The starting design is a 65-residue helical minibinder, modelled with its second and third helices lying against the target and its first helix touching it more lightly. The target is a Planctomycetota protein containing a prokaryotic-type class I peptide chain release factor domain.

Target sequence: MTHPARLPIDELLKSCEAQRFRASGPGGQHRNKVETAVRLLHRPTGVVAQASERRSQAQNHEVAVFRLRVSLALSVRSPVAEGSEPLPSDLWRSRSKGGKLAINPSHDDFPCLLAEALDGLASHSFEVPAVAGALGVSNSQLLKLLRHEPRAMEWLNAQRAEAGLPGLR

Starting binder: FEALLEEYTYEFGKNASPGYTRRVYRTSLAVWKMMSDEEREDFKADLRESIAELKAENAARAAAQ

In silico complex, binder last:
Amino acid sequence: MTHPARLPIDELLKSCEAQRFRASGPGGQHRNKVETAVRLLHRPTGVVAQASERRSQAQNHEVAVFRLRVSLALSVRSPVAEGSEPLPSDLWRSRSKGGKLAINPSHDDFPCLLAEALDGLASHSFEVPAVAGALGVSNSQLLKLLRHEPRAMEWLNAQRAEAGLPGLR
Amino acid sequence: FEALLEEYTYEFGKNASPGYTRRVYRTSLAVWKMMSDEEREDFKADLRESIAELKAENAARAAAQ
Repeated sequence: MTHPARLPIDELLKSCEAQRFRASGPGGQHRNKVETAVRLLHRPTGVVAQASERRSQAQNHEVAVFRLRVSLALSVRSPVAEGSEPLPSDLWRSRSKGGKLAINPSHDDFPCLLAEALDGLASHSFEVPAVAGALGVSNSQLLKLLRHEPRAMEWLNAQRAEAGLPGLR
Repeated sequence: FEALLEEYTYEFGKNASPGYTRRVYRTSLAVWKMMSDEEREDFKADLRESIAELKAENAARAAAQ
């Protein structure tokens, strides 16, 4: 079972509902054009993402899809054992060299790598050295990936606190 | 539709990275497939308006260089 954040976009969207908003007020003045907000609901998980800040619908759709994939990476855990891709995935390997991970947080691969890292942490008792070793990167490189998305570090530190481990910065 | 999206991304790409431009194209095509006929007509209308705005901006940028 492939983690939803790691699916091709067109496969992911088959499980989503999209909603657009167009505002037109009574009193009818031709005010500013209201840019159409896009909201995506991932039906199996209830995860929602939206975007409204870009100038075109095409850009708002793109931003909403990217945000959905990041939110899925944060909120959905897939088992690393049988029935999931082994650590590290081919994608992870293509992005890592010499213990360093090459990823721009705005790249489409980022939600995939984030999901893989968080699933790995959940499968290794939230111990960074174990996961970094399994993924073939340094501890600092794994933490650097997570720091691109502050909610990931918040999640990790909450899990570590429940497990009696010190928080990380 | 694809021809219209290609025209949009051509103009959009004049001031955006190739990677972002490809994402906009791929995402727009995927979302188009899930749209109703009414949503598709609205999306095309917005693309046409966006193309006109981008052409004007691109022309202004070229003149300022």

All structures and binding effects here are computed predictions, presumably reasonable guesses but not measurements. Each trial makes one swap in the template, the best binder so far, and is judged against it.

## Trial 1

Problem: What follows from changing methionine 34 to threonine in helix 2?

Solution: A large predicted loss. Methionine rests against target Leu13, Glu17 and Ala18, whereas the variant cannot be placed reliably. Short, branched threonine probably cannot span that patch.

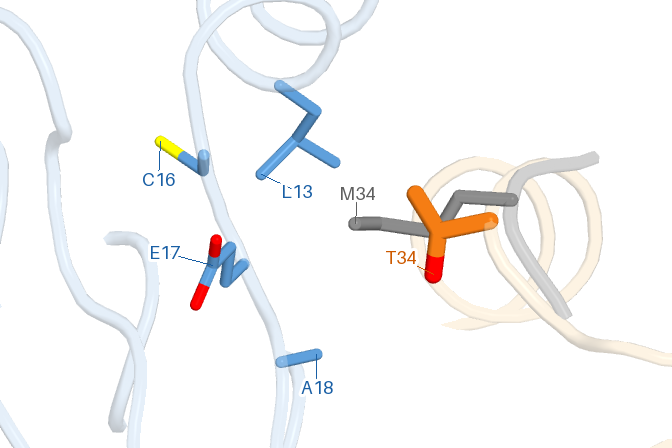
Methionine 34 to threonine, overlaid on the template, with the old side chain gray, the new one orange, and target Leu13, Cys16, Glu17 and Ala18 blue. The close-ups each come from a single predicted structure, whose polar contacts are dashed; a bond that most other predictions lack is treated as absent in the text.

## Trial 2

Problem: How does serine 28 to asparagine, in helix 2, fare?

Solution: The predicted loss is large. Serine only grazes target Ala58, yet the swap leaves the binder's position uncertain. There may be room here only for a small side chain.

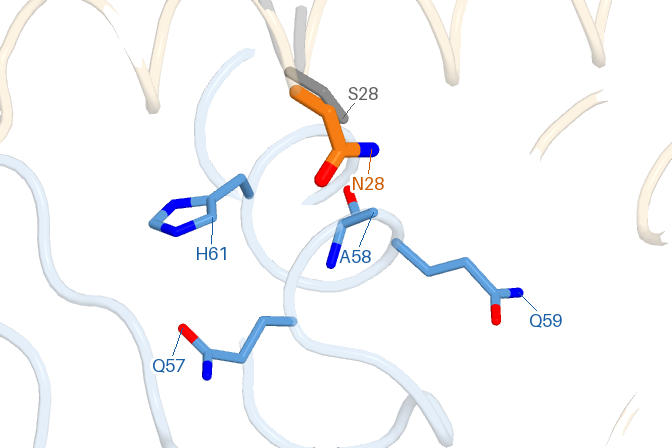
Serine 28 to asparagine, overlaid on the template near target Gln57, Ala58, Gln59 and His61.

## Trial 3

Problem: What does glutamate 57 to tryptophan do in helix 3?

Solution: It brings a large predicted loss. Glutamate forms a salt bridge with target Arg55, and no convincing complex emerges with tryptophan. The bulky ring may suit this polar spot poorly, though the contacts do not settle the cause.

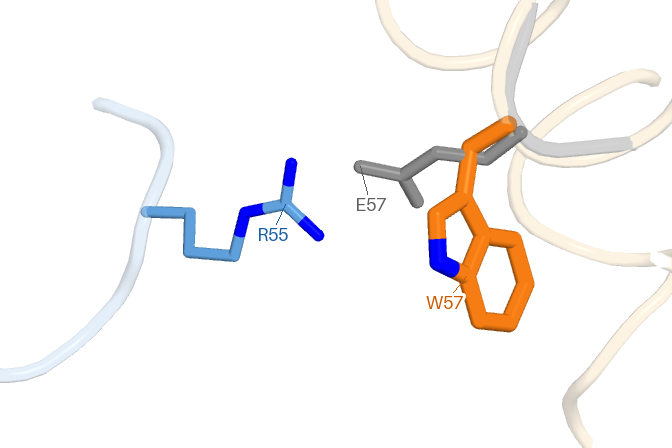
Glutamate 57 to tryptophan, overlaid on the template beside target Arg55.

## Trial 4

Problem: What comes of arginine 26 to glutamate in helix 2?

Solution: A large loss is predicted. Arginine pairs with target Asp108, while the variant has no dependable placement. Reversing the charge likely turns attraction into repulsion.

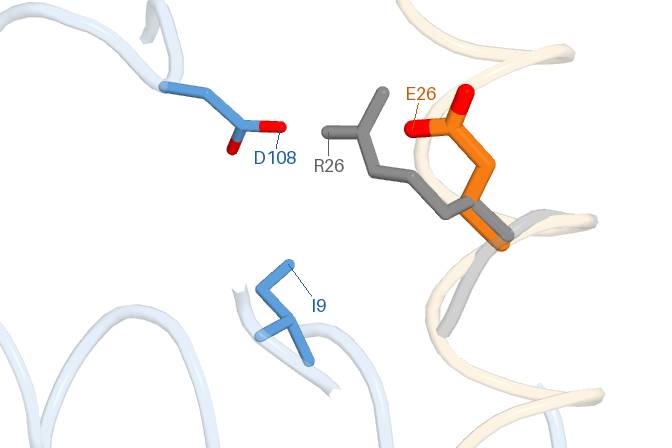
Arginine 26 to glutamate, overlaid on the template near target Ile9 and Asp108.

## Trial 5

Problem: How does helix 2 take threonine 27 to asparagine?

Solution: With a predicted loss. Threonine nestles among target His61, Glu62 and Val65; with asparagine, the docking is uncertain. The more polar amide probably replaces threonine's methyl group poorly.

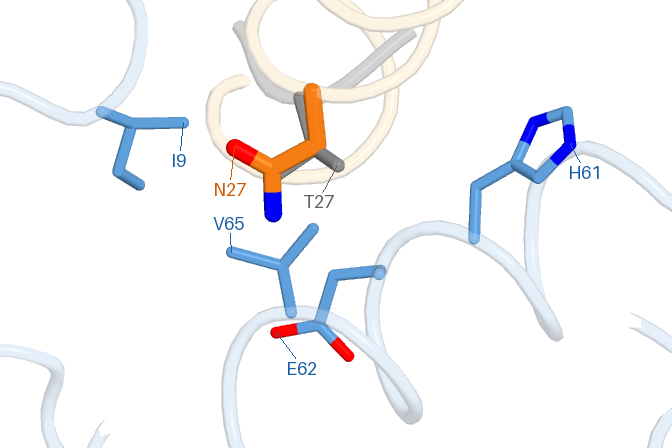
Threonine 27 to asparagine, with target Ile9, His61, Glu62 and Val65.

## Trial 6

Problem: What is the effect of phenylalanine 43 to glutamate in helix 3?

Solution: A large predicted loss. The ring lies against target Gln57, Ala58 and His61, and the variant finds no clear seat. Burying a charge in place of a nonpolar ring is presumably costly.

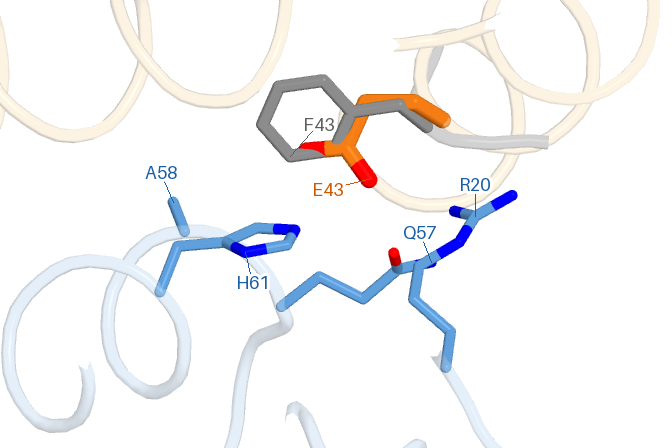
Phenylalanine 43 to glutamate, overlaid on the template near target Arg20, Gln57, Ala58 and His61.

## Trial 7

Problem: What about phenylalanine 43 to histidine?

Solution: This too gives a large predicted loss, with no trustworthy arrangement. Histidine is aromatic but smaller and more polar, suggesting that the surface around target Ala58 needs hydrophobic bulk beyond just a ring.

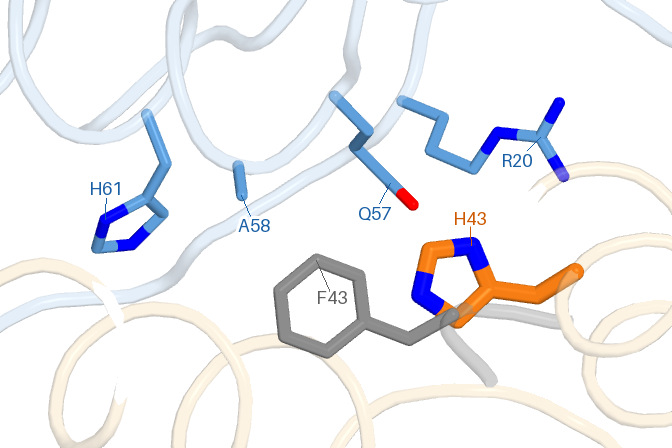
Phenylalanine 43 to histidine, with target Arg20, Gln57, Ala58 and His61.

## Trial 8

Problem: How does arginine 23 to methionine, in helix 2, compare?

Solution: The swap causes a large predicted loss. Arginine forms salt bridges with target Glu62 and Asp108 and hydrogen-bonds to the Ser106 backbone. The variant cannot be positioned with confidence, probably because methionine offers length without charge or hydrogen-bond donors.

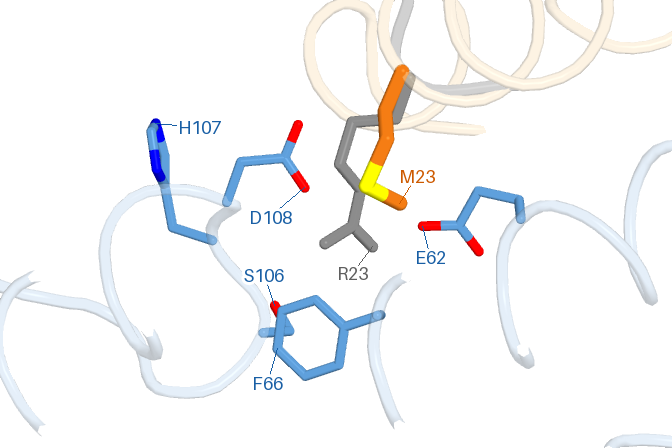
Arginine 23 to methionine, overlaid on the template near target Glu62, Ser106 and Asp108.

## Trial 9

Problem: What follows from phenylalanine 12 to leucine in helix 1?

Solution: A large predicted gain, and this variant becomes the template. Phenylalanine presses on target Gln59, which leucine only brushes. Binder Tyr20 gains hydrogen bonds to target Arg54 and Gln59, and binder Thr27 reaches target Ile9, while binder Ala30 leaves target Asp10. The smaller side chain may let its neighbors settle more favorably.

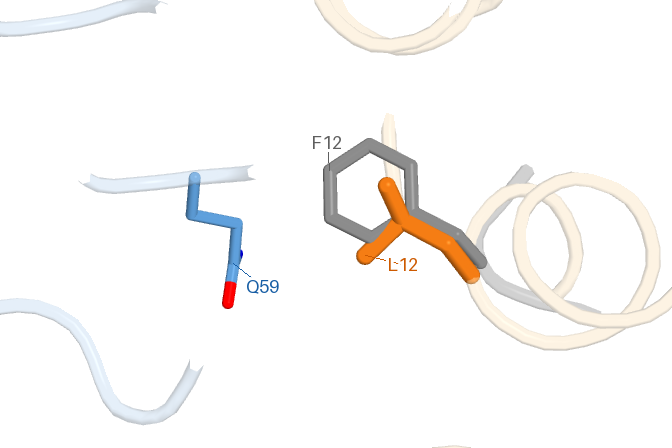
Phenylalanine 12 to leucine, with target Gln59.

## Trial 10

Problem: What does valine 31 to aspartate do in helix 2?

Solution: It produces a large predicted loss. Valine sits against target His61, but the aspartate variant has no well-defined binding position. A carboxylate likely pays too much to shed its water here.

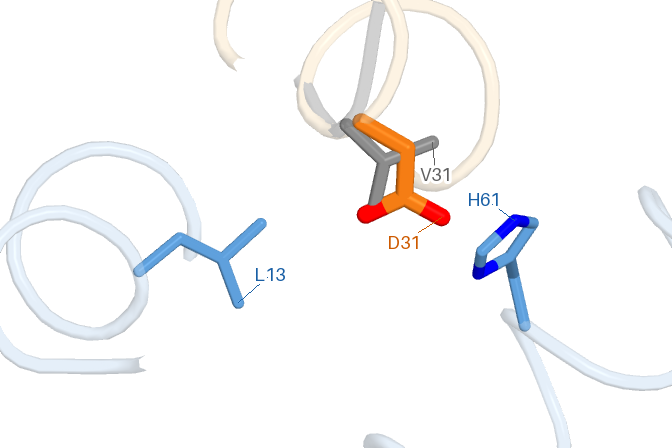
Valine 31 to aspartate, overlaid on the template near target Leu13 and His61.

## Trial 11

Problem: How does arginine 23 to aspartate fare in helix 2?

Solution: The predicted loss is large. Arginine bridges target Glu62 and Asp108, and no reliable complex is obtained with aspartate. Together with the methionine result, this suggests that the acidic patch wants a positive partner.

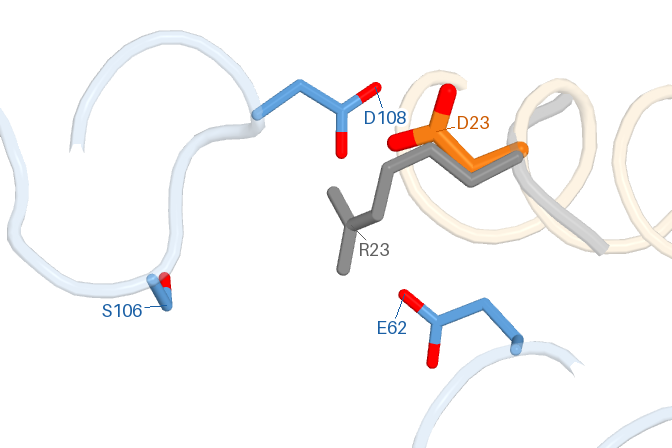
Arginine 23 to aspartate, overlaid on the template near target Glu62, Ser106 and Asp108.

## Trial 12

Problem: What comes of glutamate 39 to glutamine in helix 3?

Solution: A predicted gain, so the swap joins Leu12 in the template. Glutamate's salt bridge with target Arg20 gives way to a hydrogen bond with the backbone of target Ala18, and binder Asp42 gains one with target Gln57. Unlike a carboxylate, an amide can donate hydrogen bonds, which may favor this arrangement.

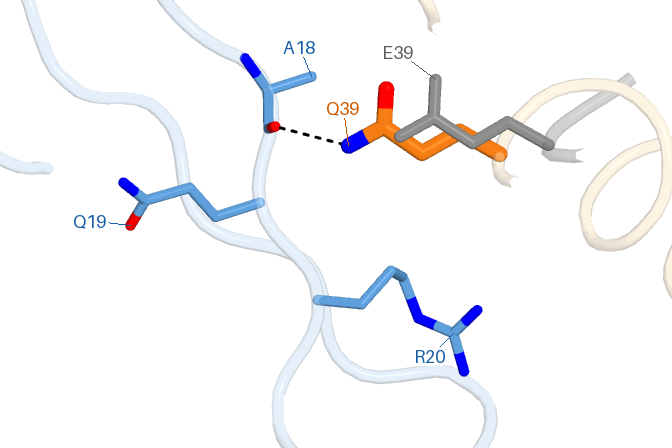
Glutamate 39 to glutamine, with target Ala18, Gln19 and Arg20.

## Trial 13

Problem: How does helix 3 take aspartate 46 to glutamate?

Solution: Predicted binding is about level, and the template keeps aspartate. Both acids touch target Gln57 and hydrogen-bond to its backbone. The longer glutamate also reaches target Thr36 and Ser56, but both this position and binder Glu49 lose their salt bridges to target Arg31. The changes plausibly cancel.

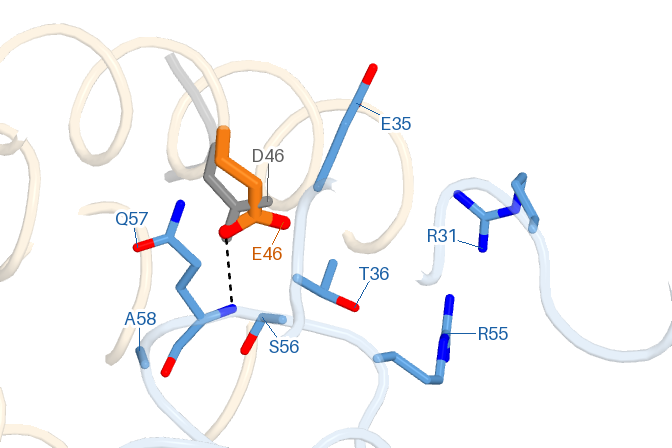
Aspartate 46 to glutamate, with target Arg31, Thr36, Ser56 and Gln57.

## Trial 14

Problem: What is the effect of glutamate 53 to aspartate in helix 3?

Solution: Essentially no change is predicted, so the template stands. Glutamate forms salt bridges with target Arg31 and Arg55, whereas the shorter aspartate scarcely reaches Arg55. Those pairings apparently add little, perhaps because water competes for them.

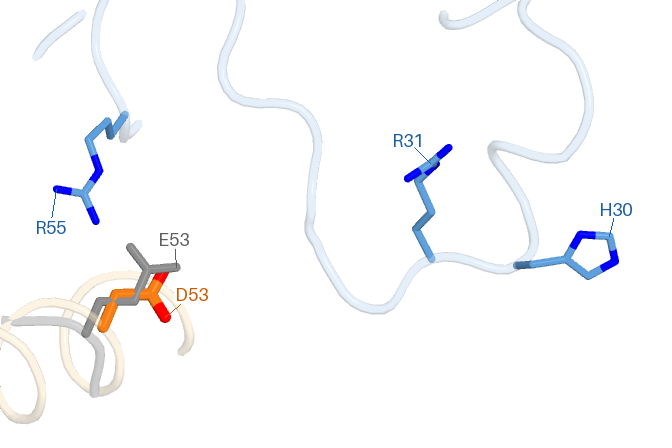
Glutamate 53 to aspartate, with target His30, Arg31 and Arg55.

## Trial 15

Problem: How does glutamate 57 to lysine, in helix 3, compare?

Solution: It is a predicted tie, and glutamate stays. The salt bridge with target Arg55 is replaced by neighboring positive charges at no evident cost. Tryptophan's earlier loss therefore seems more about its bulk or hydrophobicity than the missing bridge.

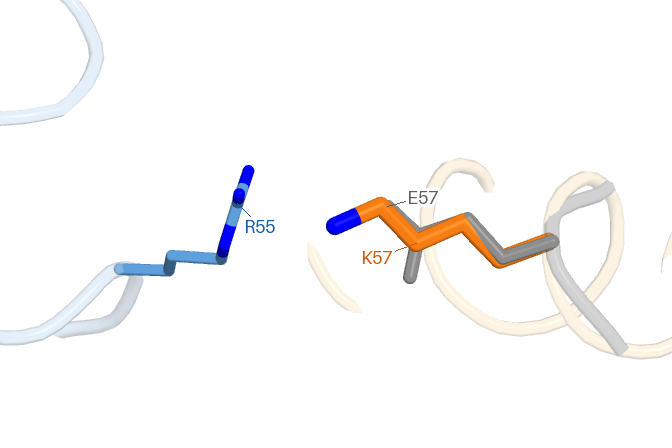
Glutamate 57 to lysine, with target Arg55.

## Trial 16

Problem: What follows from leucine 47 to tyrosine in helix 3?

Solution: A large predicted loss. Leucine skims target Ala58, while tyrosine leans on it. Binder Phe43 shifts from target Ala58 to His61, and binder Glu49 and Glu53 lose their salt bridges to target Arg31. The larger ring may wedge the helix out of position.

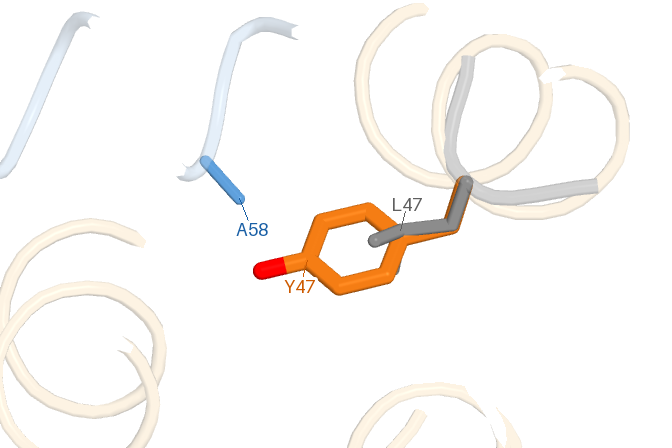
Leucine 47 to tyrosine, with target Ala58.

## Trial 17

Problem: What does valine 24 to leucine do in helix 2?

Solution: The prediction hardly moves, and valine is retained. Leucine keeps valine's contacts with target Ala58 and Glu62 and adds Gln59. Binder Asp46 gains a backbone hydrogen bond to target Arg31, but binder Tyr20 comes away from target Glu62, in what looks like an even trade.

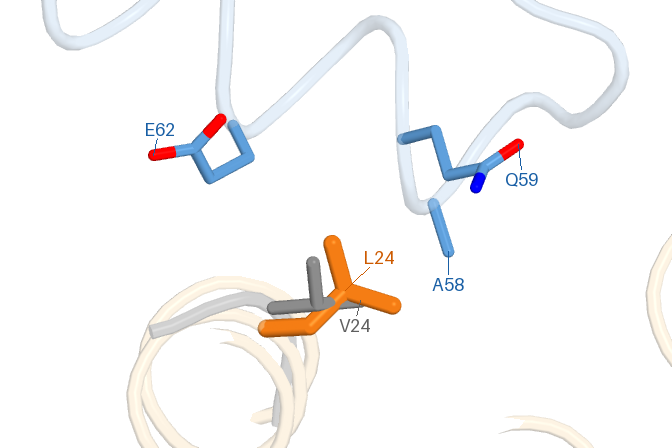
Valine 24 to leucine, with target Ala58, Gln59 and Glu62.

## What the target wants

The best design of the series carries phenylalanine 12 to leucine and glutamate 39 to glutamine. It shows a large predicted gain over the start, with a confidently modelled interface.

Final binder: FEALLEEYTYELGKNASPGYTRRVYRTSLAVWKMMSDEQREDFKADLRESIAELKAENAARAAAQ

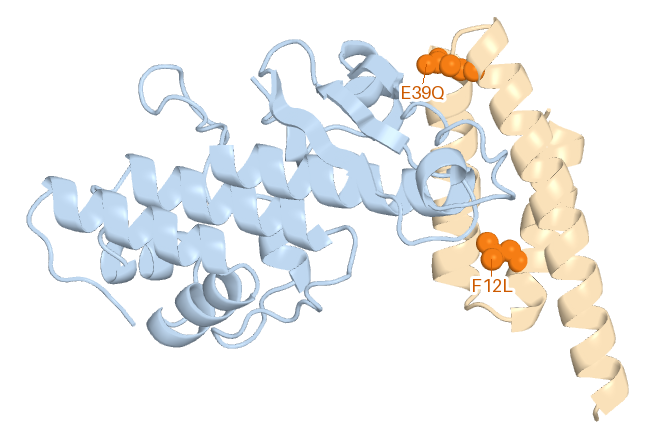
The final complex, with the target pale blue, the binder pale orange, and binder Leu12 and Gln39 as orange spheres.

The predictions favor a closely fitted, largely nonpolar center. Binder Thr27 and Val31 meet target His61, binder Phe43 covers target Gln57 and Ala58, and the binder's long Met34 stretches between target Leu13 and Ala18. Alongside, they favor arginines at binder positions 23 and 26, facing the acidic patch of target Glu62 and Asp108. Leucine is preferred to phenylalanine at binder position 12, and a neutral amide to an acid at 39.

There is more freedom at binder positions 24, 46 and 53, which accept similar side chains, and at 57, which accepts either charge. The predictions argue against making the center more polar, shortening Met34, removing either arginine's positive charge, or adding bulk as asparagine at 28, tyrosine at 47 or tryptophan at 57.